Researcher: A lone tryptophan sits among the strands and charged loops of this site on bacterial isopentenyl-diphosphate delta-isomerase.

The target sequence is: MTESVILVDGQDNMTGTMEKMEAHRLGVLHRAFSVFIFNKKGQLLLQQRAFDKYHSGGKWTNTCCSHPNPGEETLEAAHRRLNEEMGMECTLRYAFNFIYRAGFEDGLSEHEFDHVFWGISADNPVPEPKEVAAFKFMSMDDLAADIESNPARYTEWLKICFDRVIEVHEQLF

The starting 66-residue minibinder is: RLSAFEIADRAQGLTLEELLALIRDNGYEVLLVRKDRSRGDPGERWAQIGFYDPEADSLHYVAHRQ

Predicted starting complex, target first:
């Protein structure tokens, strides 16, 4: 079964749809989302991507990130994927958005209009092991230090948006 | 001691018994070992290991393919 993504312009207006791998081969701007779940202590829930993911396998990243399906609202997609990947249900709040590009090996790249959501949960995830190799909770201070010391451990989009996530976290904790 | 990152990276190259020993030997507490099938591919068997870092007061998890 082939997944499709929503193509967008710089204002997040839909311009079409495209098969997911083709969008990454061509580097076409498409809609995406990132979810950041904190526990009650203010630690961020990180996941390690499954090692056989089509890019960034084995890298550590925010709680959940993916793409809405054609016809799917972005918040709806964020709730759906949070449940599918991490087995969690959580109220999600909009934080900010950003556009980024990142190149990967083998000619793949990302060009995404990324919508960022946050949530706070007392629940522990029940991950889908085919998609998620590991998880950990980590304080934002320790994470900042580890990104600085070990940048190759983390996905590009996490590193790009991290400072803005710190600002969001400071308003909450 | 090895970090939870280093444990997760090494997990795929160990047996389950070796992984549990590594976790315990590094001062973590094993809270749960659950042997399940993948929800997305029920033909695949996994051990799901939850473990606790008392120094960071944080929960960790690693999946181990059987």
């Amino acid at each position: 079964m082939t997944e499709s993504v929503i193509l967008v312009d710089g204002q997040d207006n839909m311009t079409g749809t495209m098969e997911k791998m083709e969008a990454h081969r061509l580097g076409v701007l498409h809609r995406a989302f990132s979810v950041f779940i904190f526990n009650k202590k203010g630690q961020l829930l990180l996941q390690q991507r499954a090692f056989d993911k089509y890019h960034s396998g084995g890298k550590w990243t925010n709680t959940c990130c993916s793409h809405p399906n054609p016809g799917e609202e972005t918040l709806e997609a964020a709730h759906r994927r949070l449940n599918e990947e991490m087995g969690m249900e959580c109220t999600l709040r909009y934080a900010f958005n950003f556009i980024y590009r990142a190149g990967f090996e083998d000619g793949l790249s990302e060009h995404e209009f990324d919508h960022v959501f946050w949530g706070i949960s007392a629940d522990n995830p029940v991950p889908e092991p085919k998609e998620v190799a590991a998880f950990k909770f980590m304080s934002m201070d320790d994470l900042a230090a580890d990104i600085e010391s070990n940048p190759a451990r983390y996905t590009e989009w996490l590193k790009i948006c991290f400072d803005r996530v710190i600002e969001v976290h400071e308003q909450l904790f | 001691r090895l970090s939870a990152f280093e444990i997760a990276d090494r997990a795929q190259g160990l047996t389950l018994e070796e992984l549990l020993a590594l976790i315990r030997d590094n001062g973590y507490e094993v809270l749960l070992v659950r042997k399940d099938r993948s929800r997305g591919d029920p033909g695949e068997r996994w051990a799901q290991i939850g473990f606790y870092d008392p120094e960071a007061d944080s929960l960790h998890y690693v999946a181990h393919r059987q």

How do they meet?

Modeller: All structures and outcomes here are computed estimates, with no measurement behind them. The binder's first helix sets Phe5 against that tryptophan, Trp60. Its third strand pairs with the backbone of target Ala133 and Phe135, and a charged loop faces target Glu128 and Lys130.

Researcher: What happens with Trp46 to Tyr, in the binder's second strand?

Modeller: It scores level with the start, which stays in place. The smaller ring still rests on target Pro129 but leaves Lys130. Two salt bridges from the binder's loop also disappear, at no evident cost.

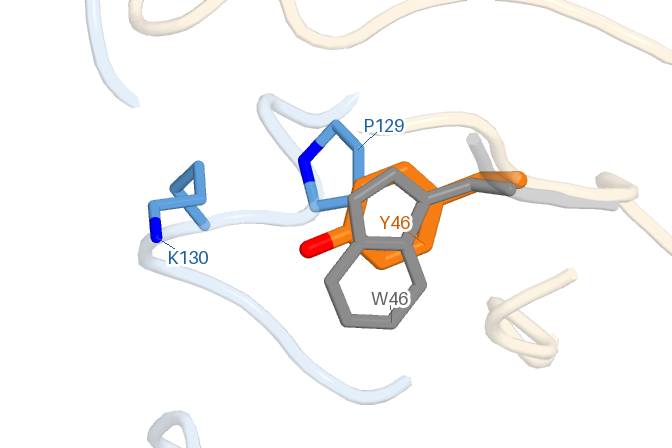
Trp46 to Tyr beside target Pro129 and Lys130, with the old side chain gray, the new one orange and target residues blue. The close-ups each come from a single predicted structure, whose polar contacts are dashed; the text goes by what most predictions agree on, which may be fewer bonds.

Researcher: And Tyr61 to Met, in the third strand?

Modeller: A predicted gain, making this the best design so far. Methionine keeps the backbone hydrogen bond and packing with target Phe135, though here it lacks tyrosine's contacts with Pro127 and Ala134. Binder Asp57 and Val62 now reach target Gln43 and Ala134, so a flexible side chain may help the strand settle in this setting.

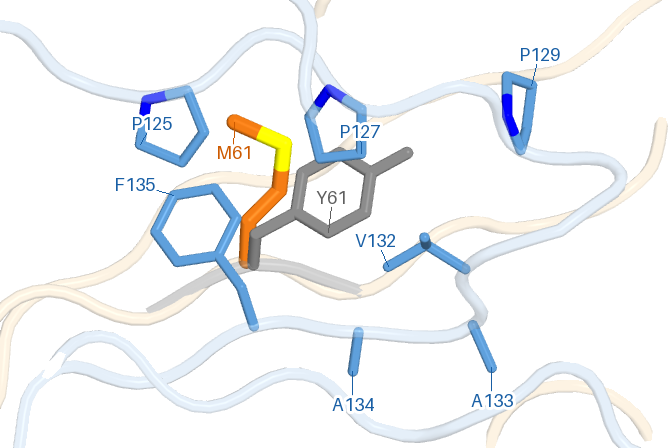
Tyr61 to Met near target Pro127, Ala134 and Phe135.

Researcher: What about Asp9 to Tyr, in the first helix?

Modeller: Computed binding goes down sharply. Aspartate's hydrogen bond to target Gln48 gives way to packing on Phe51 and a bond to the target's Gly58 backbone. The bulky ring seems a poor substitute for a short polar partner of Gln48.

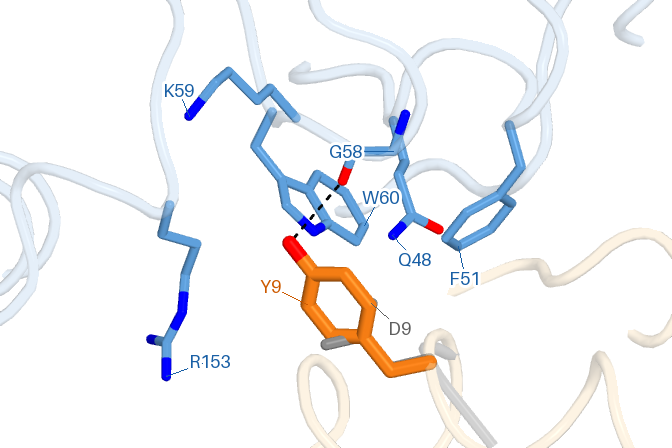
Asp9 to Tyr near target Gln48, Phe51 and Gly58.

Researcher: How does His60 to Asn fare, in the binder's third strand?

Modeller: It scores above the best design so far and is carried forward. Asparagine keeps the hydrogen bond to target Lys136 without histidine's packing, and binder Ser58 gains a bond to the target's Phe137 backbone. A smaller polar group may let the strands fit more closely.

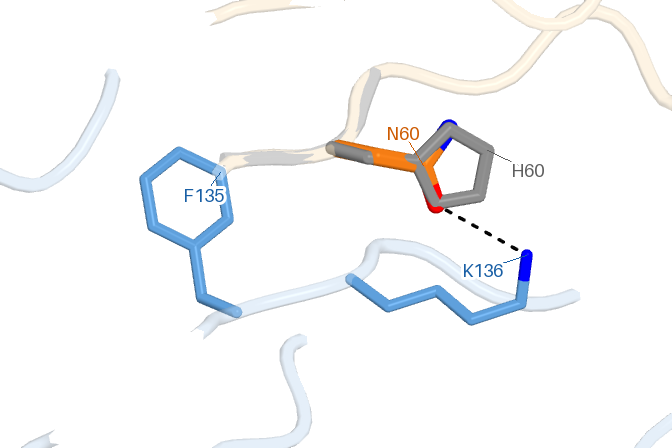
His60 to Asn beside target Phe135 and Lys136.

Researcher: And Glu44 to Asp, in the loop?

Modeller: Computed binding holds steady, so glutamate stays. One carbon shorter, aspartate only grazes target Lys130 and loses the salt bridge, which suggests that pairing contributes little.

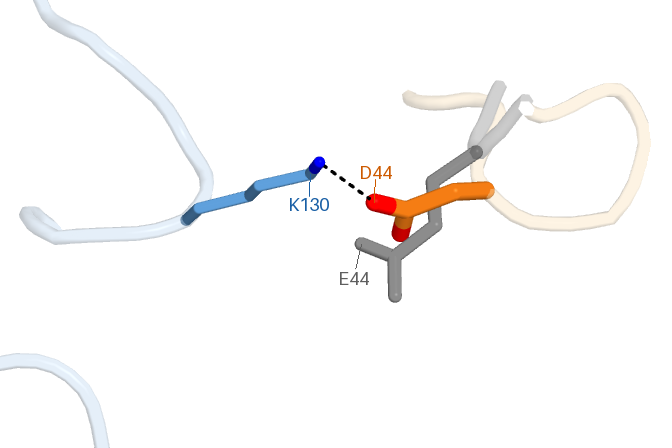
Glu44 to Asp beside target Lys130.

Researcher: What does Val62 to Arg do in the third strand?

Modeller: It brings a predicted loss. Arginine still lies against target Ala134 and adds a hydrogen bond to target Gln48, but binder Asp9 loses its own bond there. The long side chain may displace a more useful partner.

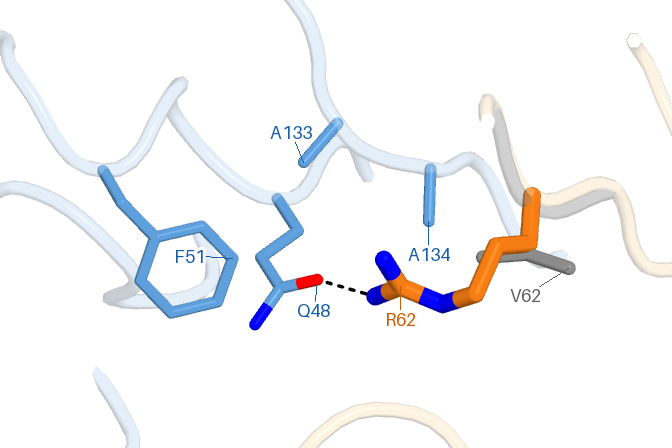
Val62 to Arg near target Gln48 and Ala134.

Researcher: And Phe5 to Gln, in the first helix?

Modeller: The mutant scores about the same and is not kept. Phenylalanine nestles among target Trp60, Lys136, Met138 and Arg153. Glutamine retains all but Met138 and hydrogen-bonds to Tyr154, perhaps offsetting the missing ring.

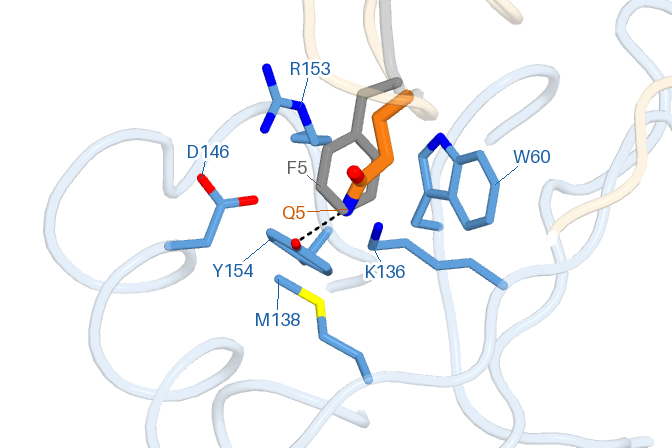
Phe5 to Gln among target Trp60, Met138, Arg153 and Tyr154.

Researcher: What about Ala63 to Gln, in the third strand?

Modeller: No real change is predicted, and alanine remains. Both pair with the backbone of target Ala133. Glutamine adds hydrogen bonds to the Pro127 and Val132 backbones, but binder Arg39 and Asp41 lose contacts, so the effects may cancel.

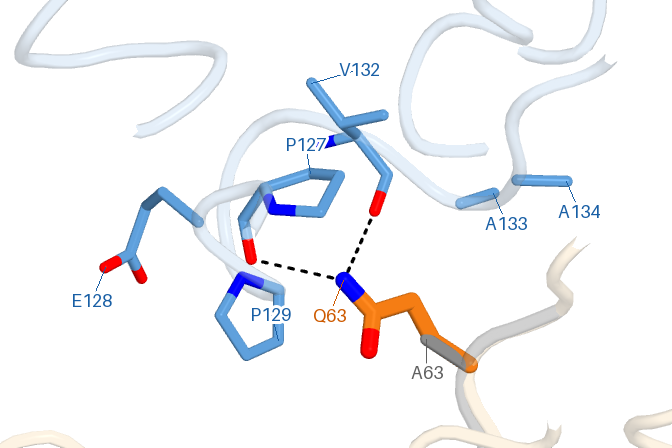
Ala63 to Gln near target Pro127, Val132 and Ala133.

Researcher: And Ser58 to Asp, on the same strand?

Modeller: It scores level, leaving serine in place. A hydrogen bond to the target's Phe137 backbone is traded for a salt bridge with Lys136, while packing on Phe137 persists. That looks like an even exchange.

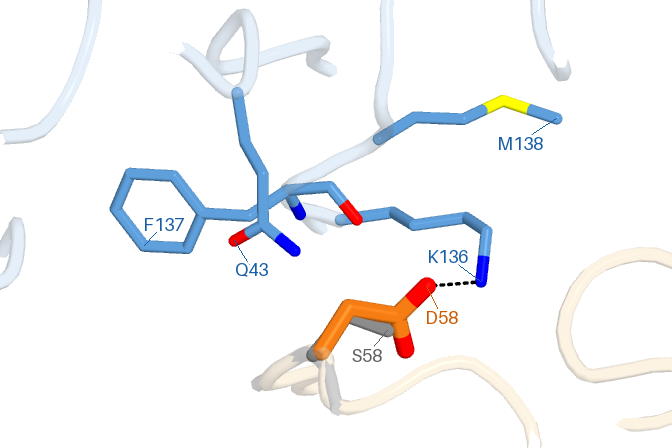
Ser58 to Asp beside target Lys136 and Phe137.

Researcher: What about Phe5 to Lys in the helix, together with Arg39 to Thr in the loop?

Modeller: A large predicted loss, and the mutant cannot be placed reliably on the target, so its contacts are unknown. Arg39 had a salt bridge to target Glu128 and a bond to the Glu84 backbone. Threonine lacks that charge and reach, while lysine would put positive charge near target Lys136 and Arg153. Either replacement, or both, could be responsible.

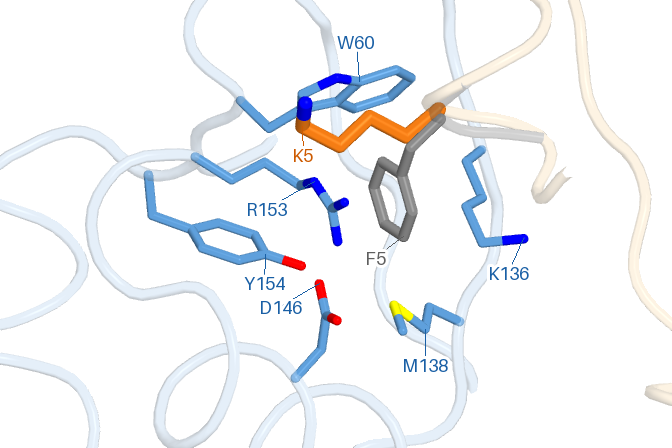
Phe5 to Lys, with the mutant laid onto the earlier design's pose, near target Trp60, Lys136 and Arg153.

Researcher: And Gly40 to Arg in the loop, together with Gly50 to Tyr in the second strand?

Modeller: Computed binding goes up, and both join the best design so far. The glycines offered little contact. Arg40 lies along target Glu128 and Lys130 and forms a salt bridge with Glu131, despite the like charge of target Arg81 nearby. Tyr50 rests on target Phe135 and hydrogen-bonds to the Pro125 backbone. Both plausibly fill unused space, but neither can be credited alone.

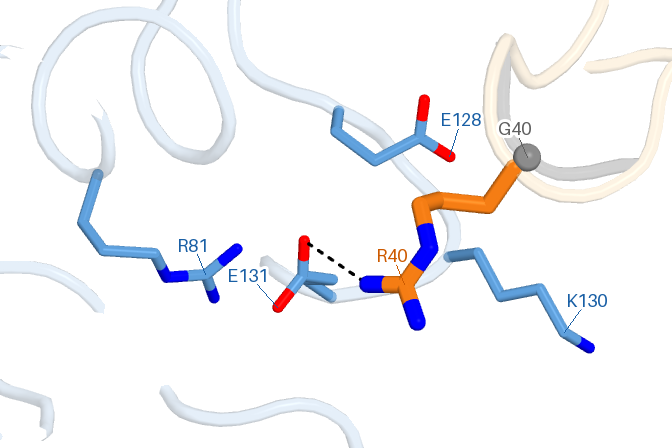
Gly40 to Arg among target Arg81, Glu128, Lys130 and Glu131.

Researcher: How does Phe5 to Trp fare in the helix?

Modeller: It is a predicted tie, so phenylalanine stays. The larger ring keeps the same four target neighbours and reaches Asp146 too, while binder Ala56 loses a bond to target Gln43. Extra bulk appears tolerated without being useful.

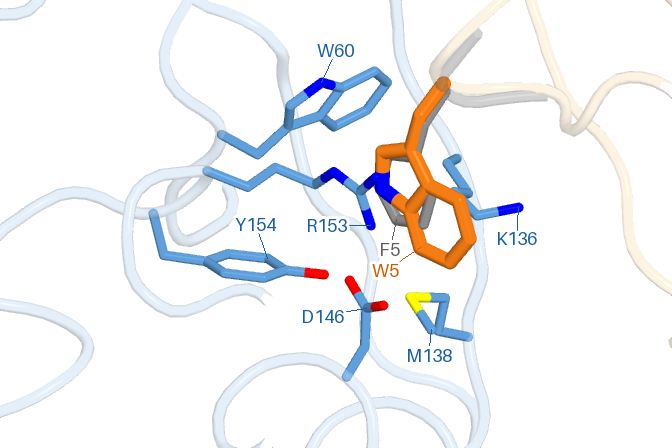
Phe5 to Trp among target Trp60, Met138, Asp146 and Arg153.

Researcher: And Gln12 to Met, in the loop after that helix?

Modeller: Computed binding hardly moves, and glutamine is retained. Either side chain leans on target Phe51, so that contact seems indifferent to a polar tip.

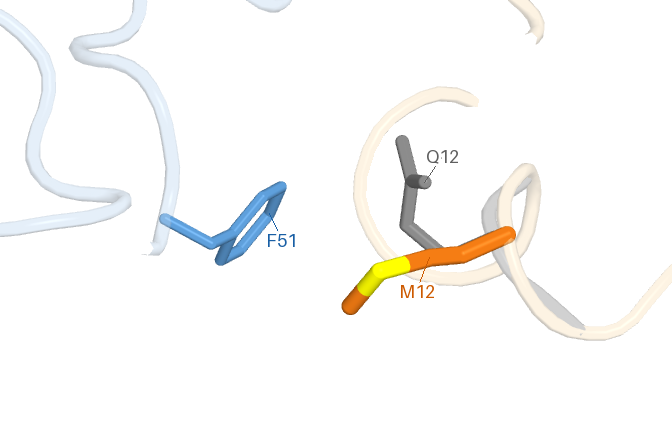
Gln12 to Met beside target Phe51.

Researcher: What about Ala8 to Arg in the helix, together with Arg40 to Val in the loop?

Modeller: That mutant scores far below the best design so far. Where alanine only brushed the target, Arg8 meets Phe51 and bonds to target Gln48, and binder Asp9 loses its bond there. Val40 keeps none of arginine's contacts, including the salt bridge to target Glu131. Either disruption could matter, and their effects cannot be separated.

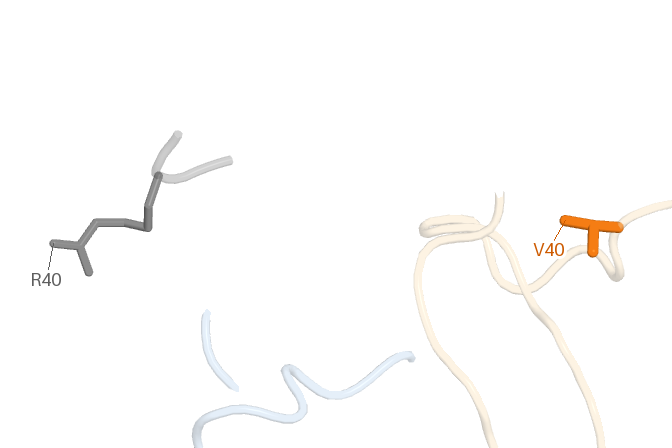
Arg40 to Val, with the old binder laid onto the new pose and no target residue close enough to draw.

Researcher: What does Trp46 to Tyr do in the current design?

Modeller: Again it scores about the same, and tryptophan stays. Both rings cover target Pro129, which may be all this position needs. Binder Arg39 regains its salt bridge with target Glu128, without evident benefit.

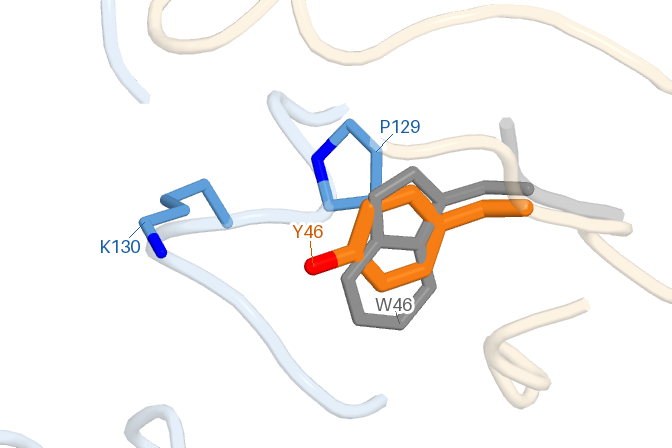
Trp46 to Tyr near target Pro129 and Lys130.

Researcher: And Met61 to Tyr, restoring the starting residue?

Modeller: Predicted binding is essentially unchanged, so methionine remains. Both now touch target Pro127, Ala134 and Phe135 and keep the backbone pairing. Methionine's earlier advantage seems to depend on the surrounding design, though the contacts do not show why.

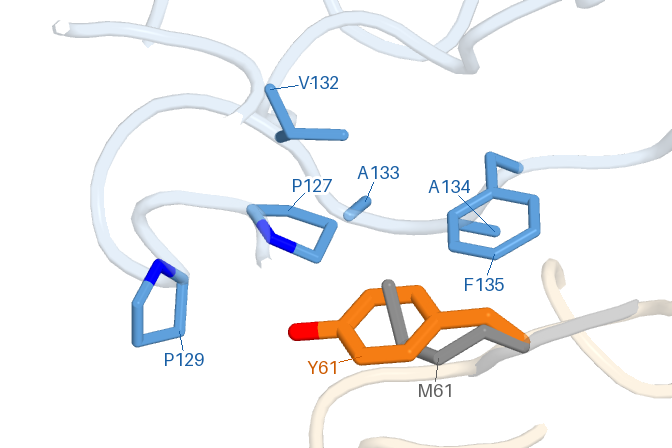
Met61 to Tyr near target Pro127, Ala134 and Phe135.

Researcher: Which design comes out best overall?

Modeller: The one combining Tyr61 to Met, His60 to Asn, Gly40 to Arg and Gly50 to Tyr. It scores far above the start, with a confidently predicted interface.

Its sequence is: RLSAFEIADRAQGLTLEELLALIRDNGYEVLLVRKDRSRRDPGERWAQIYFYDPEADSLNMVAHRQ

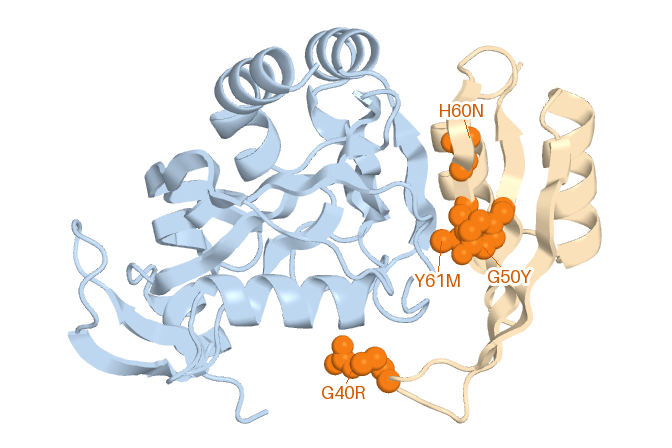
The final complex, target pale blue and binder pale orange, with side chains that differ from the start as orange spheres.

Researcher: So what does this target want from a binder?

Modeller: The predictions favor a binder strand paired with the backbone of target Ala133, Phe135 and Phe137, carrying a small polar asparagine at 60, methionine or tyrosine at 61, and a compact valine at 62. They also favor binder Arg40 and Tyr50 as a pair, one reaching the target's loop glutamates and the other Phe135.

In the helix, they favor Asp9 bonded to target Gln48. Binder position 5 accepts phenylalanine, tryptophan or glutamine against target Trp60. Elsewhere, position 46 accepts either ring tried, and the replacements at 12, 44, 58 and 63 make little difference, so extra contacts alone promise no gain.

Avoid bulky residues that disturb Asp9's bond, since each mutant modelled without it shows a predicted loss. Be wary also of lysine at 5 and of removing the loop arginines at 39 and 40, although those warnings rest on double mutants.